An exposed protein strand poses a mixed chemical problem: its backbone needs hydrogen-bond partners, while its side chains may be greasy, polar or charged within a few steps of one another. The site here, on a DUF3389 family protein from an unclassified Shewanella, offers such a strand, with a loop and part of a helix nearby. The binder is a nanobody. Every structure and binding effect below is a computer prediction, and none has been measured.

Target sequence: MILNIPLGKIIITAHEVQVRLTSSGVVLQSYCEDLVLLPGPLLLADAGAVRWSLPLSQEAADVMLDVIGPQLLKR

Starting nanobody: QVQLVESGGGLVQAGGSLRLSCAASGSISSNSTMGWYRQAPGKQRELVAAIYSTGGAEYADSVKGRFTISRDNAKNTVYLQMNSLKPGDTAVYYCNLNQLRGGREYDYWGQGTQVTVSS

This is the structural model for those sequences.
């Protein structure tokens, strides 16, 4: 699944998520199991070598929850 | 291969409306994402709206409440209803289709259609 967002793209595979930020050329990566969706909505990756967060629209957050699953909501 | 054909652009007065259409043909995946980008002279191409295979839609902040994206799955056609147009909406609008096939990303673009909003 590929999500087109104003900042770039979110590419969701079976095990990994990549966020490609168009203007900067930065690519963020995390395993799906290491992602958490916080109120805002805010996507947080906090188990790899690099900790990062990304604000999402509610629509993008809903799609990620549907594709990845309810583990995104666990604390 | 995927081909994208845009239509519906033109000249319109500020406050007016236009409807853009983009028909997709070829090998289209059921998980494809379609959408519209725009580019004004001297500016970078920016996302206007996207519609996901799940039915969800994404909008740029500058167009929320004024533009509506929709998709006809039987025709593989995406539409952009543009209401309350402003001179700042003047740009070339490009249809886009992204899909993953066999783990590989494929990214397709239309030729562009000009939208001009006069004050």
């Amino acid at each position: 699944m590929i999500l087109n967002i104003p900042l770039g793209k979110i590419i969701i595979t079976a095990h990994e998520v990549q966020v490609r930020l168009t203007s900067s050329g930065v690519v963020l990566q995390s395993y799906c199991e290491d992602l958490v969706l916080l109120p805002g909505p805010l996507l947080l990756a906090d188990a790899g070598a690099v900790r990062w967060s990304l604000p999402l629209s509610q629509e993008a957050a809903d799609v990620m929850l549907d594709v990845i699953g309810p583990q995104l909501l666990k604390r | 291969q995927v081909q994208l054909v845009e239509s519906g652009g033109g000249l319109v007065q500020a406050g007016g409306s236009l409807r853009l259409s983009c028909a997709a043909s070829g090998s289209i995946s059921s998980n494809s994402t379609m959408g519209w980008y725009r580019q004004a002279p001297g500016k970078q191409r920016e996302l206007v709206a996207a519609i996901y295979s799940t039915g969800g839609a994404e909008y740029a902040d500058s167009v929320k409440g004024r533009f509506t994206i929709s998709r006809d799955n039987a025709k593989n056609t995406v539409y952009l209803q543009m209401n309350s147009l402003k001179p700042g909406d003047t740009a070339v609008y490009y249809c886009n289709l992204n899909q993953l096939r066999g783990g590989r990303e494929y990214d397709y673009w239309g030729q562009g259609t000009q939208v001009t909003v006069s004050s």

Numbering runs sequentially along each chain, without an antibody numbering scheme. The target presents M1 through I5 on its first strand, P6 and S57 in loops, K9, I11 and R20 on other strands, and E59, A60 and V63 on a helix. Mutations are always in the binder, and each mutant is built on and compared with the incumbent, the best design so far.

We begin with Y52V in CDR2. The tyrosine lies against target L3 and V63 and hydrogen-bonds to the backbone of N4. With valine engineered in, the target is predicted to find the binder a looser partner. No reliable complex emerges, perhaps because valine is too short to span strand and helix and has no side-chain hydrogen-bonding group.

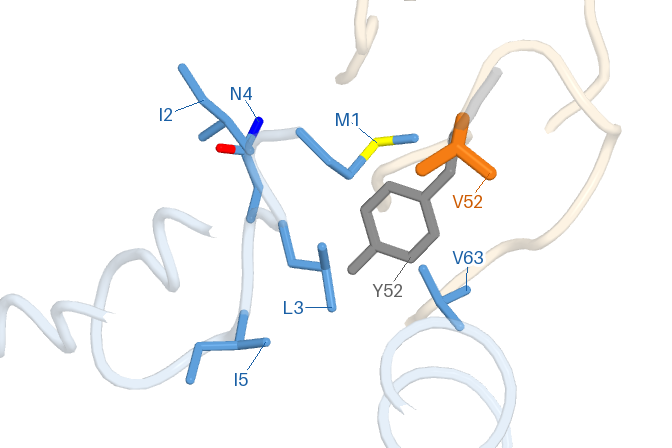
Y52V, overlaid on the earlier pose near target L3, N4 and V63, with the old side chain gray, the new one orange and target residues blue. The close-ups each come from a single predicted structure, whose polar contacts are dashed; the text counts only contacts that most of the models share.

Y52L replaces the same tyrosine, and its contacts with target L3, N4 and V63, with a longer aliphatic group than valine. The predicted call is reduced binding. The pose is again uncertain, suggesting that hydrophobicity alone cannot replace a flat ring bearing a hydrogen-bond donor.

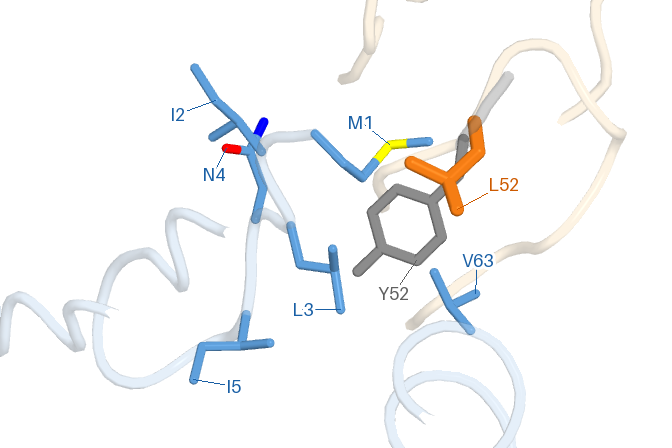
Y52L, overlaid on the earlier pose near target L3, N4 and V63.

N98Q lengthens a CDR3 asparagine that rests on target I2 and hydrogen-bonds to N4. Carrying it, the binder has impaired predicted binding relative to the incumbent. It finds no dependable placement. The amide chemistry is unchanged, so the extra length may be the trouble.

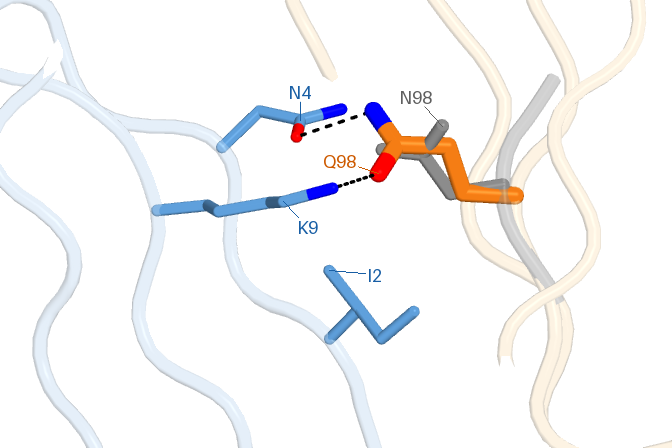
N98Q beside target I2, N4 and K9.

D107F swaps out the CDR3 aspartate that forms a salt bridge with target K9. The target is expected to hold this mutant more loosely. The docking is unresolved, but a phenyl ring cannot balance the lysine's charge, which is a plausible cost.

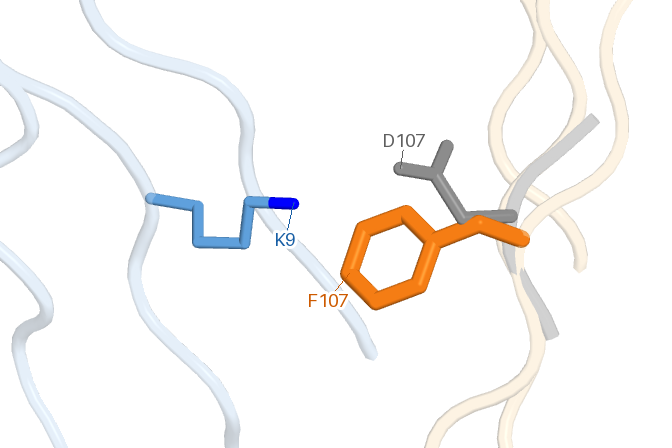
D107F beside target K9.

N98F and L100D come together in CDR3, where the asparagine meets target I2 and N4 and the leucine nestles among M1, I2 and I11. The prediction is weaker binding, with no trustworthy pose. Added bulk at 98 or a charge on a greasy patch could each be responsible.

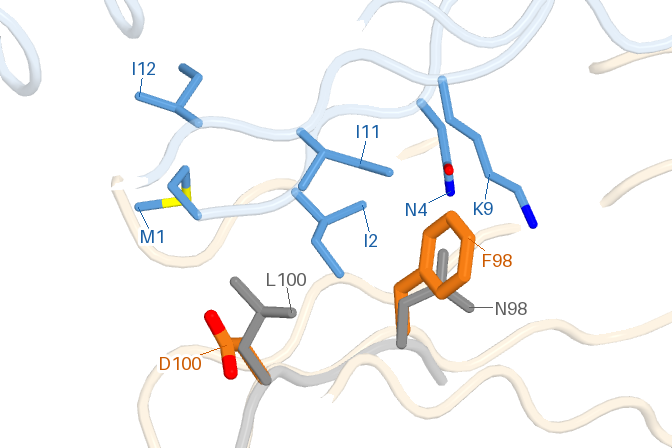
N98F and L100D near target M1, I2, N4 and I11.

Y52V returns alongside S53G. The tyrosine engages target L3, N4 and V63, while the serine has no lasting target contact. With both, the binder falls below the incumbent in computed binding. Its position is uncertain, and any flexibility from glycine apparently fails to make up for the missing ring.

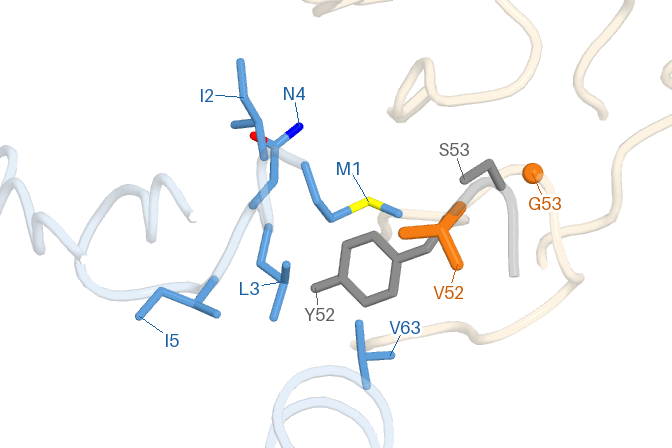
Y52V with S53G, overlaid on the earlier pose near target L3, N4 and V63.

E58Y is paired with N98Y. The CDR2 glutamate lies along target I5 and P6 and hydrogen-bonds to S57, while the asparagine meets I2 and N4. The target is predicted to find this a looser partner. No convincing complex forms. Either ring might crowd the interface, and the pair cannot tell us which.

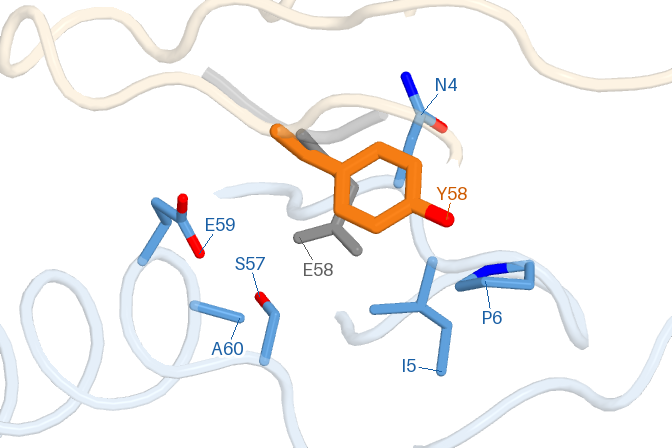
E58Y near target I5, P6 and S57.

T33S removes a methyl group from the CDR1 threonine that hydrogen-bonds to the backbone of target I2. The predicted call is enhanced binding, and this mutant becomes the incumbent. Serine keeps the same hydrogen bond, so the contacts do not explain the gain, though a smaller residue may sit more easily against the strand.

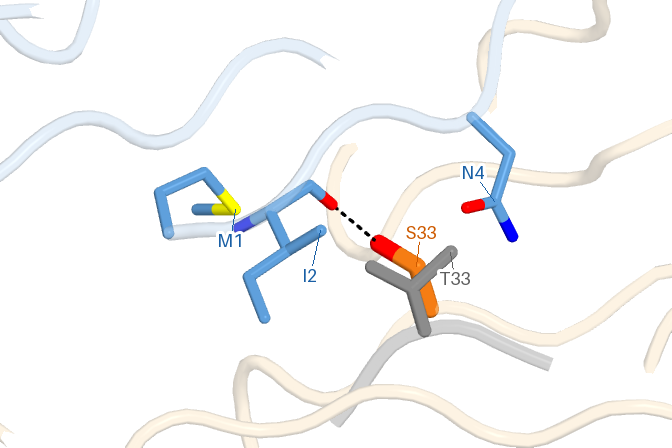
T33S beside target M1, I2 and N4.

A57H comes with E105D. The CDR2 alanine only grazes target E59, while the CDR3 glutamate leans on I2 and K9 and forms salt bridges with K9 and R20. Carrying both, the binder is impaired in predicted binding. H57 now rests on target E59, and D105 keeps the salt bridges but packs on I11 instead. Binder Y52 and T54 also gain packing on target N4 and M1, respectively. The contacts give no clear reason for the decline, a reminder that added contacts need not help.

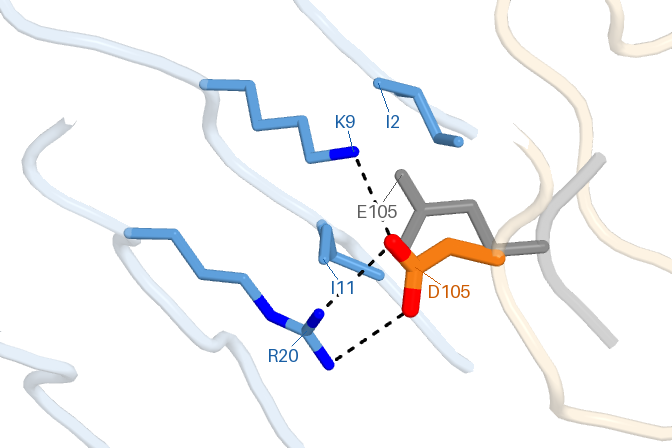
E105D among target I2, K9, I11 and R20.

E105H alone changes that same glutamate, the partner of target I2, K9 and R20. The target is expected to find this binder a far looser partner. The model cannot place it with confidence. Mostly neutral histidine is probably a poor substitute for a carboxylate between positive charges.

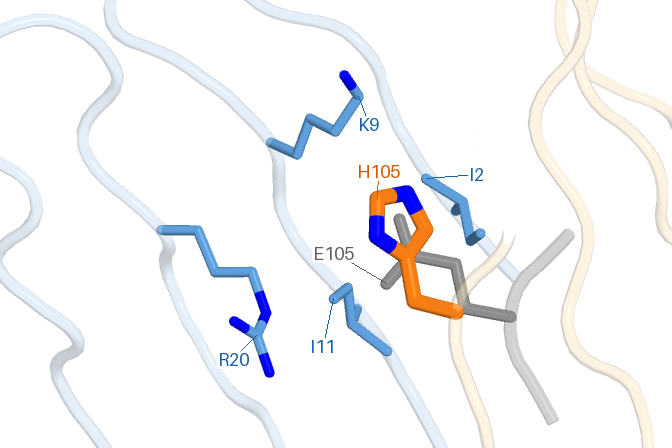
E105H among target I2, K9, I11 and R20.

N98A trims the asparagine that touches target I2 and hydrogen-bonds to N4. The prediction is essentially no change in binding, and the incumbent stays. Alanine still packs on I2 but loses the hydrogen bond. That bond therefore seems dispensable, which makes size the likelier problem with glutamine.

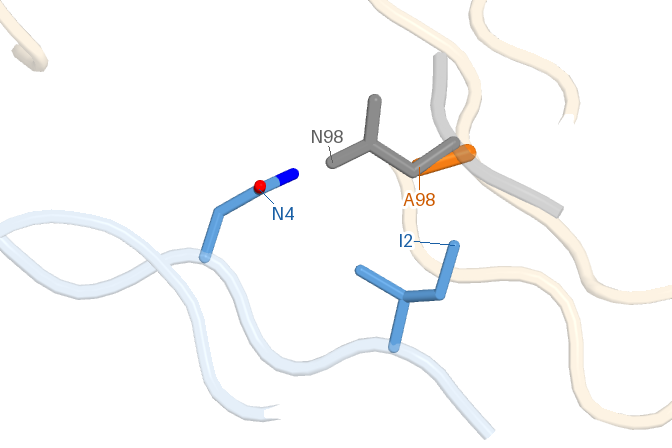
N98A beside target I2 and N4.

A50L enlarges a CDR2 alanine that sits against target N4. With leucine, the binder is severely impaired in modelled binding. No credible pose remains. The alanine probably fills a tight space, where a larger group would push the strand away.

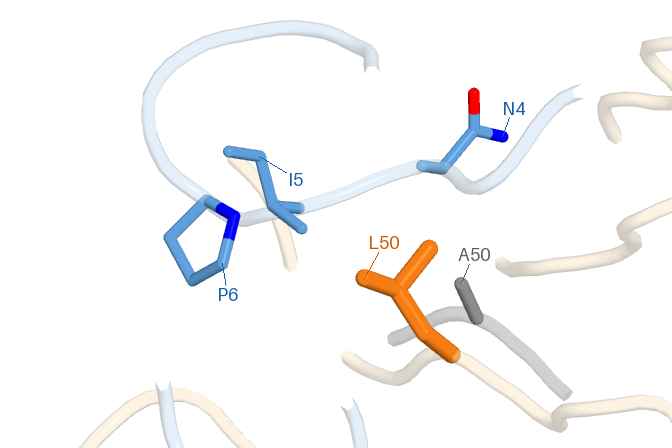
A50L near target N4, I5 and P6.

N31V joins N98L. The first asparagine, in CDR1, brushes target M1, and the second meets I2 and N4. The target is predicted to bind this mutant much more loosely. The complex is poorly defined. Leucine fits the suspicion that 98 has little room, but the valine may also contribute.

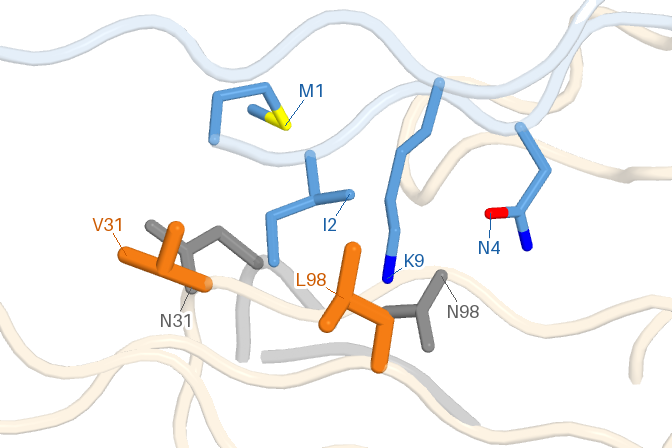
N31V and N98L, overlaid on the earlier pose near target M1, I2 and N4.

N31T and Y59F alter peripheral residues, the CDR1 asparagine skimming target M1 and the CDR2 tyrosine skimming P6. The predicted call is reduced binding. T31 still just reaches M1, while F59 has no persistent contact. Such faint differences do not account for the result.

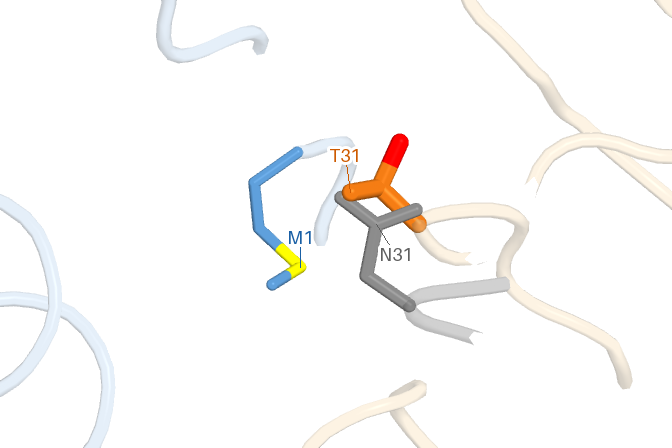
N31T beside target M1.

Y52W is combined with N98A. In the incumbent, the tyrosine covers target L3, E59, A60 and V63 and hydrogen-bonds to the N4 backbone, while the asparagine meets I2 and N4. Carrying both, the binder is improved in predicted binding and becomes the incumbent. W52 keeps the tyrosine's contacts, and A98 keeps I2. Nearby, binder T54 gains packing on target M1, binder E58 packs on I5, and binder A57 makes a backbone hydrogen bond with target E59. Since N98A alone changes little, tryptophan is the likely cause. Its broader ring may fill the space between strand and helix better while still donating a hydrogen bond.

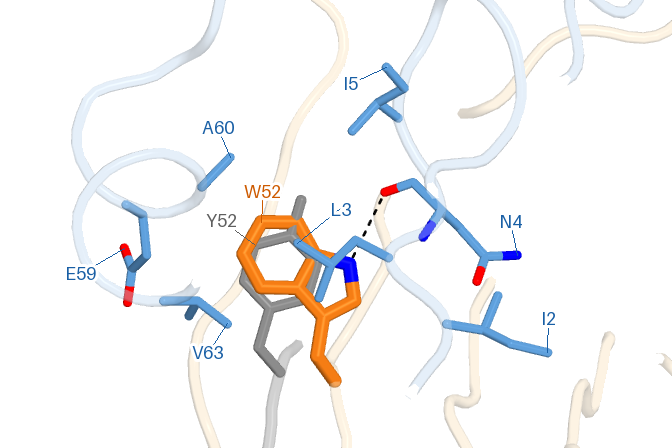
Y52W near target L3, N4, E59, A60 and V63.

E58H replaces the glutamate that lies on target I5 and P6 and hydrogen-bonds to S57. The target is expected to find it a far looser partner. There is no reliable pose. A rigid ring may be unable to follow the loop and reach the serine as flexible glutamate does, a reading that also fits the tyrosine tried here.

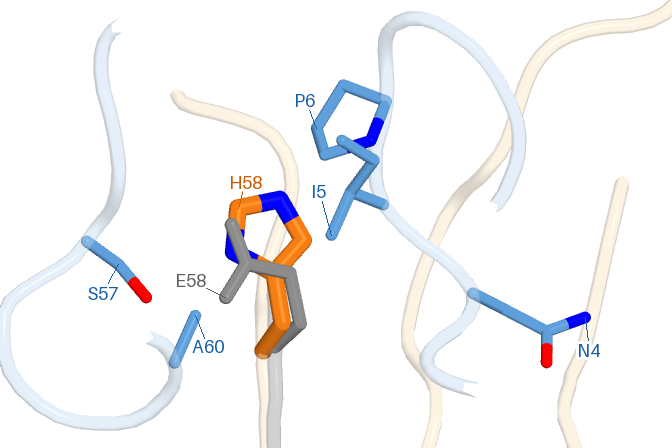
E58H, overlaid on the earlier pose near target I5, P6 and S57.

T54S, G56A and L100A arrive together. In CDR2, the threonine packs on target M1 and V63 and the glycine grazes E59, while the CDR3 leucine covers M1, I2 and I11. The prediction is sharply reduced binding, with the placement in doubt. Lost hydrophobic cover is a plausible reason, but alanine at 56 could also strain the loop, and these effects cannot be separated.

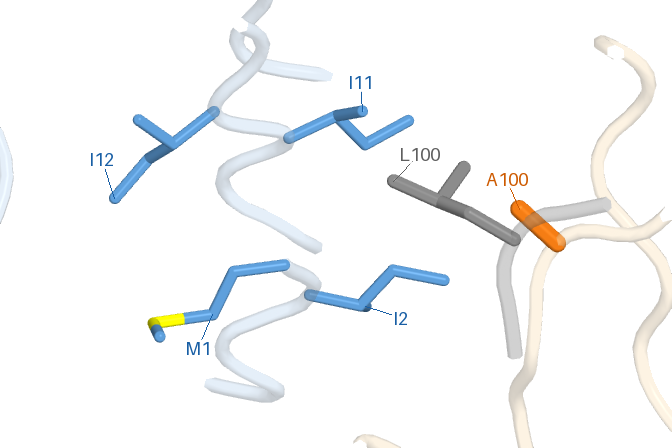
L100A, overlaid on the earlier pose near target M1, I2 and I11.

A57M, Y59F and N96D form another set. The alanine makes a backbone hydrogen bond with target E59, the tyrosine brushes P6, and the CDR3 asparagine hydrogen-bonds to N4. Carrying these, the binder is improved in computed binding and takes over as incumbent. Each new residue keeps its predecessor's contact, while binder E105 stops packing on target K9. The contacts do not explain the gain. D96 might accept a stronger hydrogen bond or favor the nearby positive charge of K9, but no single mutation can be credited.

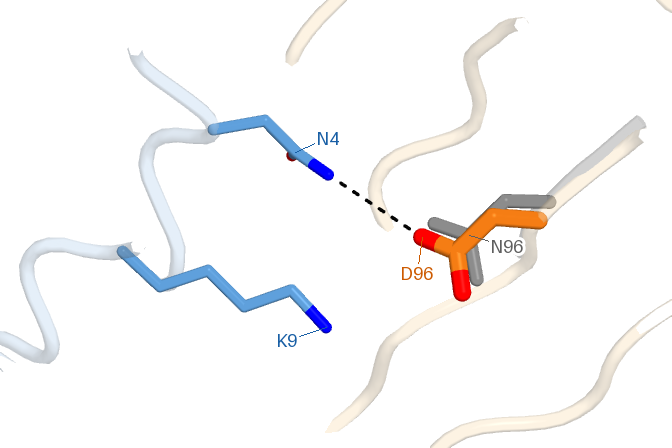
N96D near target N4 and K9.

D96Y replaces that aspartate, which hydrogen-bonds to target N4. The target is predicted to find this mutant a far looser partner. No dependable complex is found, probably because tyrosine is too large for a place that accommodates asparagine or aspartate.

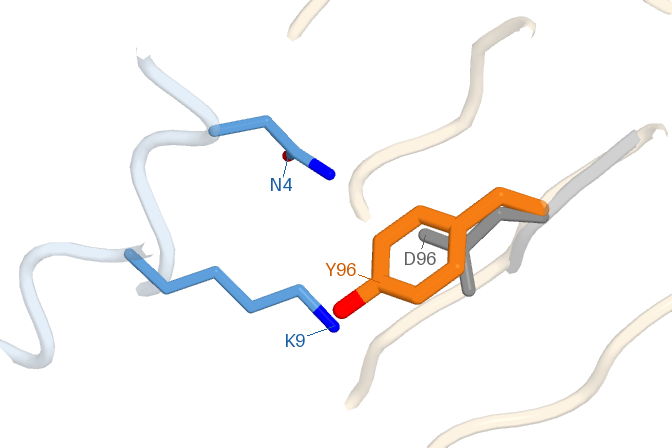
D96Y near target N4 and K9.

The best design overall carries T33S, Y52W, A57M, Y59F, N96D and N98A. Its predicted binding is far better than that of the starting nanobody, and its interface is modelled with confidence.

Final nanobody: QVQLVESGGGLVQAGGSLRLSCAASGSISSNSSMGWYRQAPGKQRELVAAIWSTGGMEFADSVKGRFTISRDNAKNTVYLQMNSLKPGDTAVYYCDLAQLRGGREYDYWGQGTQVTVSS

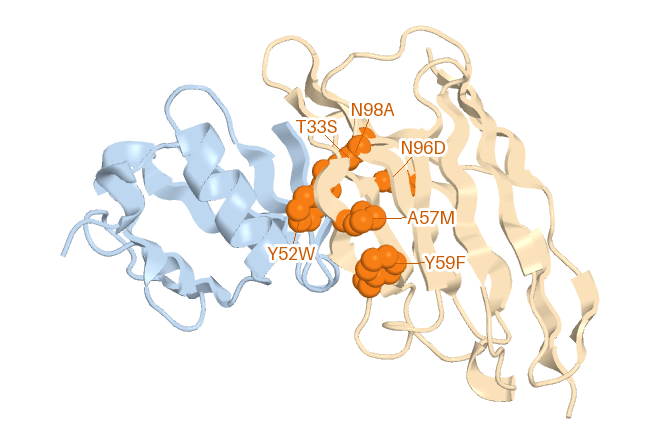
The final complex, with the target pale blue, the binder pale orange and side chains that differ from the start as orange spheres.

The predictions favor a binder that fits closely around target N4. In the final model, binder S33, Y37 and D96 hydrogen-bond to that residue, with the serine now engaging N4 in place of the I2 backbone, while L47 and A50 pack against it. Compact side chains are preferred here: a small hydroxyl at 33, alanine at 50, a short polar group at 96, and alanine or asparagine at 98, beside target I2. Position 52 instead favors a large aromatic hydrogen-bond donor, tryptophan best among those tried, linking the N4 backbone with L3 and the helix.

Around this core, the models favor glutamate at 58 for target I5, P6 and S57, and acids at 105 and 107 for K9, with 105 also reaching R20. Binder T54 and L100 cover the hydrophobic surface around target M1, though they are only tested in combinations. The changes predicted to be worth avoiding are bulk at 50, 96 or 98, small or aliphatic residues at 52, rings at 58, and loss of the negative charges facing the target's lysine and arginine.